Mutating a minibinder against a DUF4912 protein

The target is a DUF4912 domain-containing protein from Moorella humiferrea, possibly a single domain of a longer chain.

Target sequence: MGGGAFGRAANELVCLLQDPRTLFVYWAFSPERMQVVRDFLDKFHPASPLVLRLVCKASPTHSREITLTFRPSGSHYFRDVDPSFAYHVELGLKTTRGQFLVLARTPGIIPGPFWAGQKAGEEAGAVKADKADKGEKELRNFISHRS

The site spans a helix running from about Glu32 to Phe44, a strand from Gly98 to Arg105, and a second helix that includes Leu139 and Ile143. The binder has 94 residues in four helices, with a long loop between the third and fourth.

Starting design: MEEEDLEELERRLERLLKRYGKYISEEILRKVEEQAEMFAELFEILKSRGMSPKEMLNFAYDEFPVSIPPDVSDEEEIAALTLFMLILARAAKR

Folding the sequences together gives this model.
Amino acid sequence: MGGGAFGRAANELVCLLQDPRTLFVYWAFSPERMQVVRDFLDKFHPASPLVLRLVCKASPTHSREITLTFRPSGSHYFRDVDPSFAYHVELGLKTTRGQFLVLARTPGIIPGPFWAGQKAGEEAGAVKADKADKGEKELRNFISHRS
Amino acid sequence: MEEEDLEELERRLERLLKRYGKYISEEILRKVEEQAEMFAELFEILKSRGMSPKEMLNFAYDEFPVSIPPDVSDEEEIAALTLFMLILARAAKR
């Protein structure tokens, strides 16, 4: 199980609370995954930028995005973040038709200090991961069909 | 052999969607269809790199990055994943 060229272990997008109003984001993807993404862009979406989004579903005016240079790794600081909201981060490709292909997403919500009180031990996306894990286990059992 | 497994997977997904399809909201449906469409395009790339249909479907399952709100029910999440995989199973046959 060499993690394959497309294995998840070689691909990460992480968001950390650096201070009450600053989120630090970093990402690293395998060369193989980045080549697949490059080939995909070249064939289907040649002008589509790589985009990092800070998403606040509760208040869209607190969402932000930046355009990134296409590189397999990098980092970014989201500063002046309102600590009363919860966020997640998506890294993806924004097509000229307005579609967004998500390449990576932080699990769940990255809280500010006021939201993160008793939930500081929960990673962003712990709740989402639990739900996805149940659904994924059921589907994975069907897909594996070990016999 | 692999084609028979893919047909069986498709039938199982159809049964699962019949059971759970009622739980998917219009918002989540649109997100799933958009992501599945783009993954189907991605499948052309993966196929050209030598991936089998089953490998492509496993990739899509592992990379299921549909942005689903954390407060959706387990039933809706299952429906969304099932629909995503069914669309792609059909695309992988092409």

All structures and binding changes here are computed predictions, not measurements. Each variant makes two mutations in the binder and is compared with the reference, the best design so far, which at first is the starting design.

The first variant changes Met38 to His and Glu77 to Lys. Met38, in the second helix, packs against target Gln99 and Leu101, while Glu77, in the fourth, grazes target Lys128. The predicted interface is likely worse than the reference's, and neither mutation is kept. No reliable bound structure emerges, but a polar ring may be a poor neighbor for a leucine.

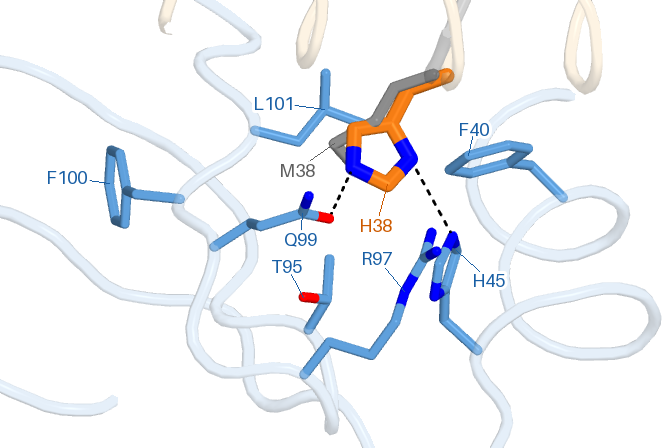
Met38 to His near target Phe40, Gln99 and Leu101, with the old side chain gray, the new one orange and target residues blue. The close-ups each come from a single predicted structure, whose polar contacts are dashed; the description keeps to bonds found in a majority of the models.

Next come Glu41 to Phe and Ile45 to Val, both in the second helix. Glu41 lies against target Phe44 and hydrogen-bonds to His45, and Ile45 nestles among target Val36, Asp39, Phe40, Lys43 and Phe44. In silico, the pair should lower affinity, so it is dropped. The binder's placement is uncertain. Phenylalanine cannot make glutamate's hydrogen bond and valine fills less space than isoleucine, and either could matter.

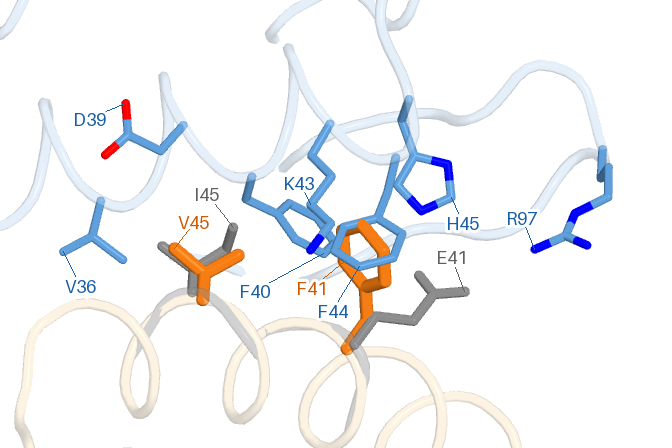
Glu41 to Phe and Ile45 to Val, overlaid on the reference pose, near target Phe40, Phe44 and His45.

Leu16 to Ile is paired with Glu41 to Val. Leu16, in the first helix, only brushes target Glu138 and Leu139, and Glu41 again starts against target Phe44 and His45. We'd expect weaker binding than the reference's, and the reference stands. There is no dependable pose to inspect. Besides removing a hydrogen-bonding group, the pair puts two beta-branched residues into helices, which tend to disfavor them.

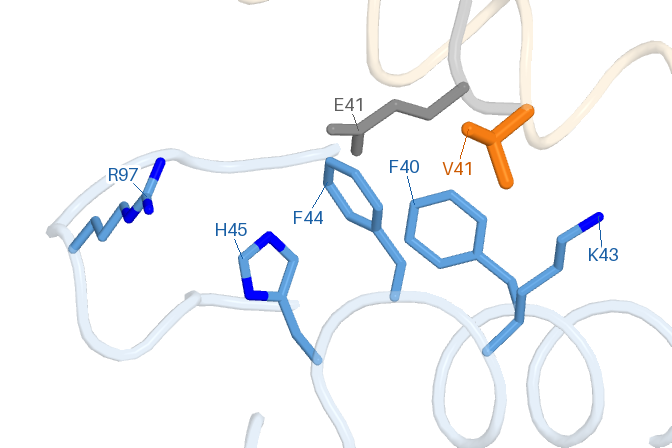
Glu41 to Val beside target Phe40, Phe44 and His45.

Another variant takes Met38 to Leu and Ser67 to Asp. Met38 rests on target Gln99 and Leu101, while Ser67, in the long loop, hardly reaches target Glu90 and Arg105. The pair is expected to improve binding greatly, and it becomes the reference. Leu38 keeps methionine's partners with a less flexible side chain. Asp67 packs against target Val102 and forms a salt bridge with Arg105, although it also sits near the like-charged Glu90. Binder Glu34 and Glu37 gain hydrogen bonds to the target strand, while binder Glu63 loses its salt bridge to target Arg33. Snugger packing and the new charge pair are both plausible causes, and their shares cannot be separated.

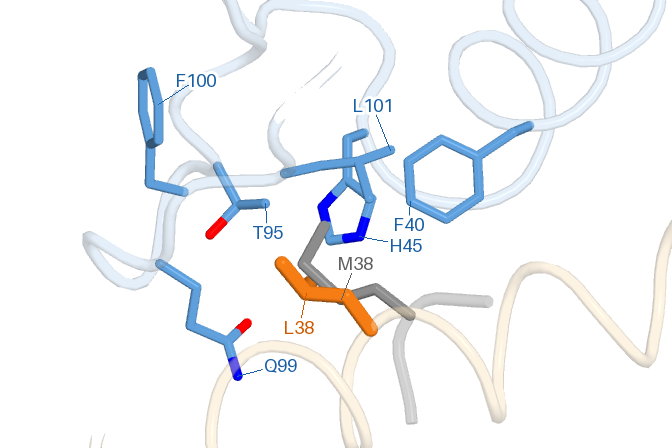
Met38 to Leu among target Phe40, Gln99 and Leu101.

On this background, Glu34 changes to Asn and Pro70 to Val. Glu34, in the second helix, touches target Gln99 and hydrogen-bonds to the backbone of Phe100. Pro70, in the loop, lies on target His88 and Gly108. These mutations are expected to leave affinity about intact and are not adopted. Both new residues make only glancing contact, while binder Pro65 and Asp74 pick up target Arg105 and Lys131. Either the lost contacts matter little or the gains offset them.

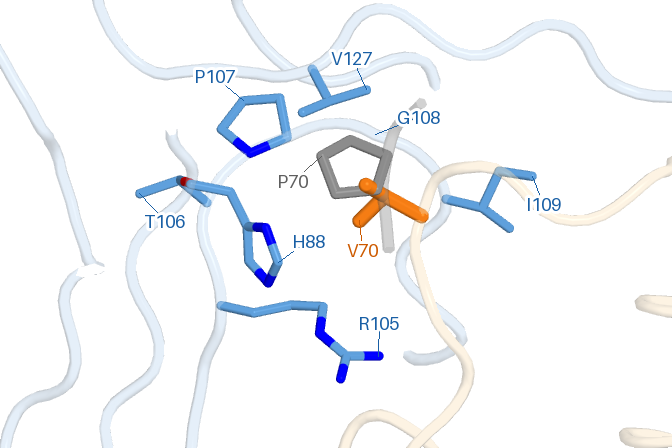
Pro70 to Val near target His88, Pro107 and Gly108.

Glu41 to Trp comes with Ile68 to Leu. Glu41 now packs on target Phe40 as well as Phe44 and still bonds to His45, and the backbone of loop residue Ile68 hydrogen-bonds to target Arg105. The modelled interface is likely far worse than the reference's, so both are discarded. The complex cannot be placed with confidence. Tryptophan may be unable to reproduce glutamate's fit, though the loop mutation could also contribute.

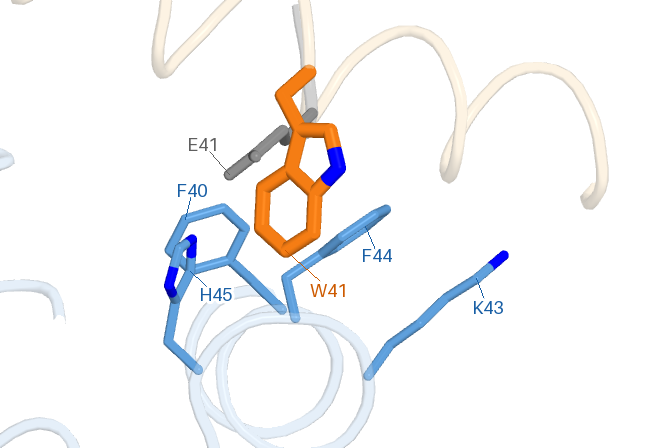
Glu41 to Trp, overlaid on the reference pose, near target Phe40, Phe44 and His45.

The next pair is Glu27 to Trp and Ile45 to Asp. Glu27, in the second helix, skims target Lys57, whereas Ile45 is surrounded by target Asp39, Phe40, Lys43 and Phe44. In silico, this should lower affinity sharply, and it is set aside. No trustworthy pose results. A carboxylate between aromatic rings and close to another aspartate is a likely liability, and it fits the idea that this spot wants a full-sized hydrophobic residue.

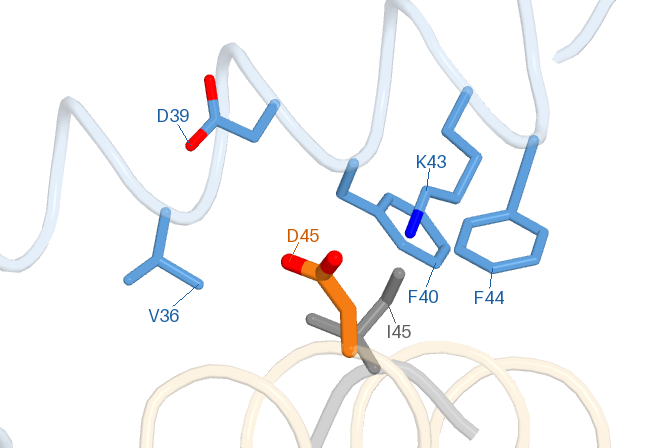
Ile45 to Asp among target Asp39, Phe40, Lys43 and Phe44.

Glu41 to Asn is combined with Pro65 to Tyr. Glu41 spans target Phe40, Phe44 and His45, and Pro65, in the loop, lies along target Val102, Leu103 and Ala104. We'd expect much weaker binding, so the reference is unchanged. The binder shifts, with Asn41 retaining only target Phe44 and Tyr65 contacting target Glu90 and Val102. Asparagine may be too short to reach the histidine, and tyrosine seems unable to follow the strand as proline does.

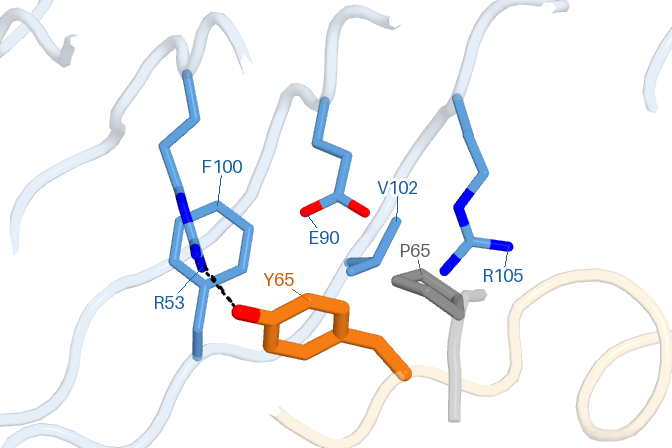
Pro65 to Tyr, with the old binder overlaid on the new pose, near target Glu90, Val102 and Arg105.

Glu41 to Lys is then tried with Phe64 to Trp. Glu41 has the same partners as before, and Phe64, in the loop, sits between Arg33 and Val37 of the target helix and Leu103 of its strand. The pair is expected to weaken binding greatly and is not retained. In a shifted pose, Lys41 keeps only target Phe44, and Trp64 trades its packing for a backbone hydrogen bond to target Arg105. The larger ring may not fit. Every replacement of Glu41 has accompanied a predicted loss, which suggests its bond to target His45 matters, although none is tested alone.

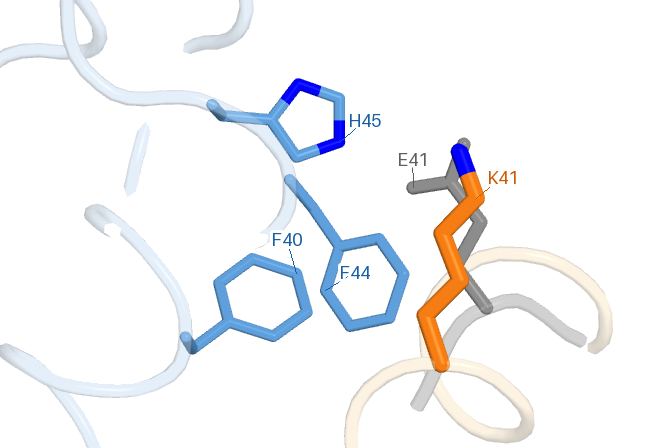
Glu41 to Lys beside target Phe40, Phe44 and His45.

Now Glu44 changes to Ile and Leu57 to Phe. Binder Glu44, in the second helix, leans on the target's Phe44, and Leu57, in the third, just reaches target Ile143. These mutations are expected to raise affinity, and both join the reference. Ile44 offers the same ring a nonpolar surface, and Phe57 packs properly against target Ile143, which binder Tyr61 lets go. Binder Phe64 and Met85 also gain target Leu101 and Leu139, respectively. Better hydrophobic matching at either or both mutated positions is the likely explanation.

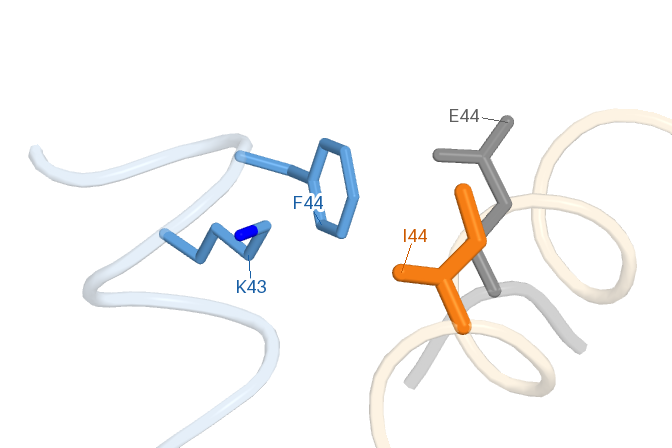
Glu44 to Ile next to target Lys43 and Phe44.

Pro65 to Gly is paired with Lys93 to Arg. Pro65 covers target Val102 through Ala104, and Lys93, in the fourth helix, has no stable partner on the target. The predicted interface is likely far worse than the reference's, and the pair is dropped. Gly65 makes a backbone hydrogen bond with target Val102, but the packing is gone and the binder moves. Arg93 remains out of contact, so suspicion falls on position 65. Taken with the tyrosine variant, this suggests proline supplies both a compact surface and a stiff loop.

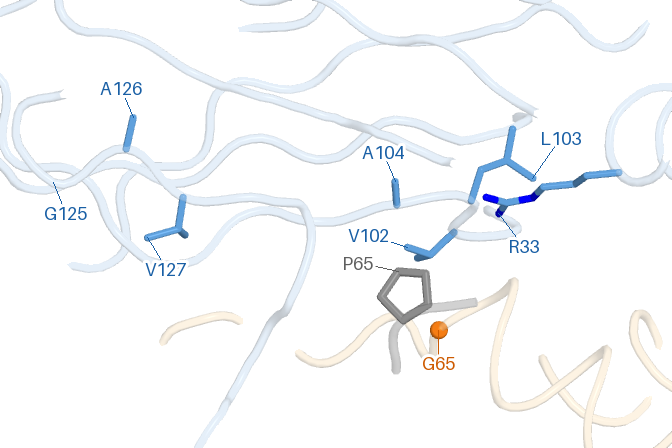
Pro65 to Gly along target Val102, Leu103 and Ala104.

The following variant makes Arg19 to Lys in the first helix and Leu81 to Phe in the fourth. Neither old residue touches the target consistently. In silico, the pair should lower affinity, and it is not kept. Lys19 stays clear of the target, while Phe81 reaches target Glu136 and Leu139. Binder Glu34 loses a hydrogen bond to the target strand and binder Gln35 gains one. These contacts do not explain the decline.

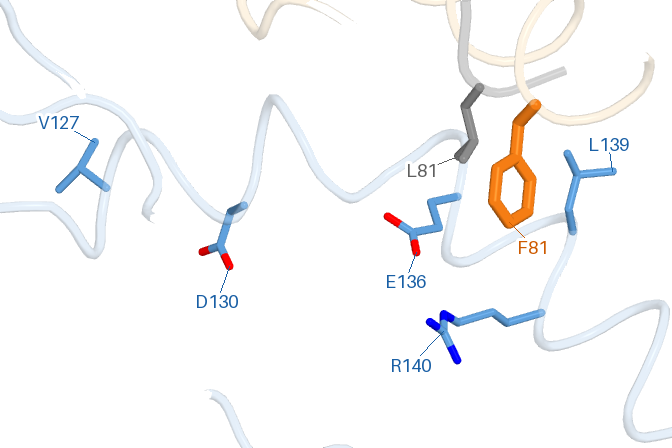
Leu81 to Phe near target Glu136, Leu139 and Arg140.

Leu38 to Met comes with Phe64 to Met. Leu38 packs against target Phe40, Gln99 and Leu101, and Phe64 against target Arg33, Val37, Leu101 and Leu103. We'd expect far weaker binding, so both original residues stay. The pose changes, Met38 misses target Phe40, and Met64 merely grazes target Val102. Flexible methionines seem poor substitutes where helix and strand meet. Neither a bigger ring nor a slimmer chain has reproduced the packing of Phe64.

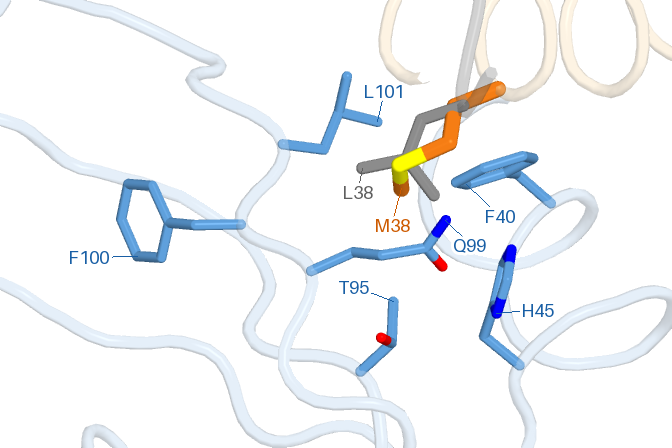
Leu38 to Met among target Phe40, Gln99 and Leu101.

Glu34 to Asp is combined with Leu81 to Phe. Glu34 touches target Gln99 and hydrogen-bonds to the backbones of Gln99 and Phe100, while Leu81 has no lasting contact. The pair is expected to leave binding about as it is, and the reference stands. Asp34 still touches target Gln99 but loses the hydrogen bonds, Phe81 meets target Glu136, and binder Glu37 gains a salt bridge to target Arg97. As with asparagine, the bonds from position 34 look replaceable. Phe81 is evidently not always costly in these predictions.

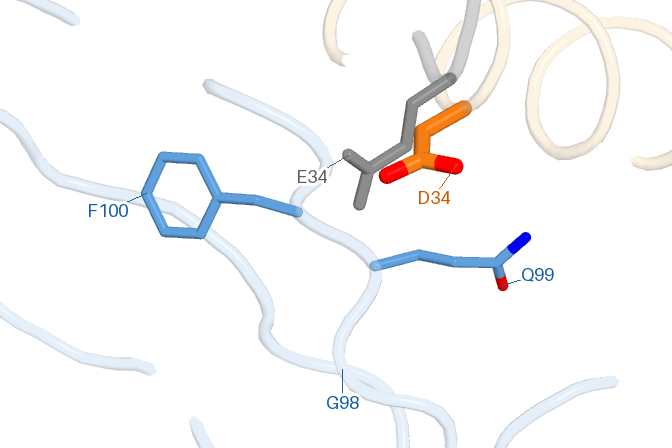
Glu34 to Asp beside target Gly98, Gln99 and Phe100.

Next are Tyr61 to Phe and Val66 to Ile. Tyr61, in the third helix, lightly contacts target Glu136 and Arg140, and the backbone of loop residue Val66 hydrogen-bonds to target Arg105. These mutations are expected to lower affinity and are left behind. The binder repositions, with Phe61 packing on target Arg140 and Ile66 losing the hydrogen bond. Isoleucine has the same backbone groups as valine, so that loss probably reflects a displaced loop, which either mutation might cause.

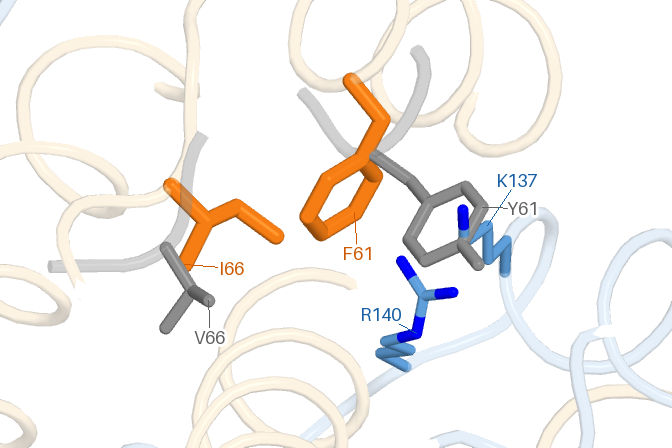
Tyr61 to Phe and Val66 to Ile, with the old binder overlaid on the new pose and target Lys137 and Arg140 drawn.

Leu38 to Arg is tried with Tyr61 to Ile. Leu38 sits among target Phe40, Gln99 and Leu101, and Tyr61 is at the fringe of target Glu136 and Arg140. The modelled interface is likely far worse than the reference's, so neither is carried forward. No convincing complex is obtained. Burying a charge in a largely nonpolar spot is a probable cause, consistent with the histidine variant, though losing the tyrosine may add to it.

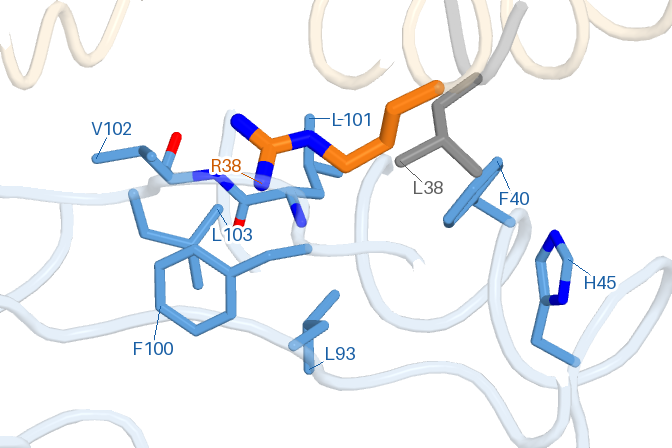
Leu38 to Arg, overlaid on the reference pose, near target Phe40, Leu101 and Leu103.

Ile68 to Leu is paired with Ile78 to Lys. The backbone of Ile68 bonds to target Arg105, and Ile78, in the fourth helix, makes no regular target contact. In silico, this should lower affinity, and the reference is retained. The binder shifts, Leu68 loses touch with the target, and Lys78 only brushes target Glu138. Both variants containing Leu68 fare worse, hinting that isoleucine helps shape the loop, but neither isolates it.

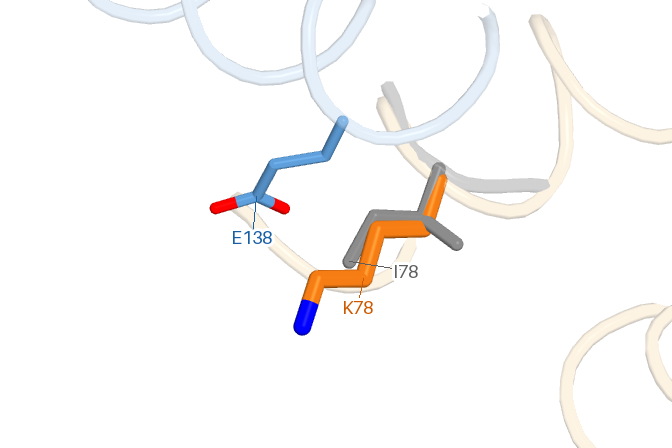
Ile78 to Lys, with the old binder overlaid on the new pose, near target Glu138.

The best design carries Met38 to Leu, Glu44 to Ile, Leu57 to Phe and Ser67 to Asp. It is predicted to bind far better than the starting design, with a confidently modelled interface.

Final design: MEEEDLEELERRLERLLKRYGKYISEEILRKVEEQAELFAELFIILKSRGMSPKEMFNFAYDEFPVDIPPDVSDEEEIAALTLFMLILARAAKR

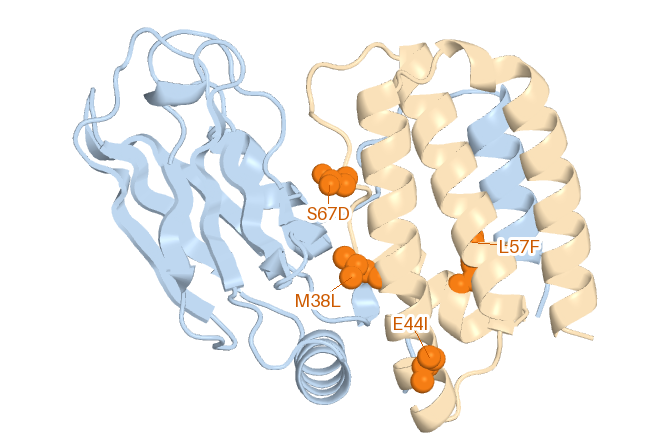
The final complex, with the target pale blue, the binder pale orange and the side chains that differ from the start as orange spheres.

Since every mutation was tested in a pair, the lessons for single positions are inferences. The predictions favor a second helix that meets the target's Phe40, Phe44 and Leu101 with hydrophobic side chains: leucine at binder position 38 and isoleucine at 44 and 45. Among them, they favor glutamate at 41, reaching target His45. In the third helix, phenylalanine at 57 suits target Ile143.

In the loop, the predictions favor Phe64 wedged between the target's helix and strand, Pro65 lying along that strand, and Asp67 paired with target Arg105, flanked by backbone hydrogen bonds from Val66 and Ile68. Positions 34 and 70 appear more forgiving. They disfavor charged or polar residues at 38 and 45, replacing Glu41, resizing Phe64 or Pro65, and even conservative swaps that may move the loop off target Arg105.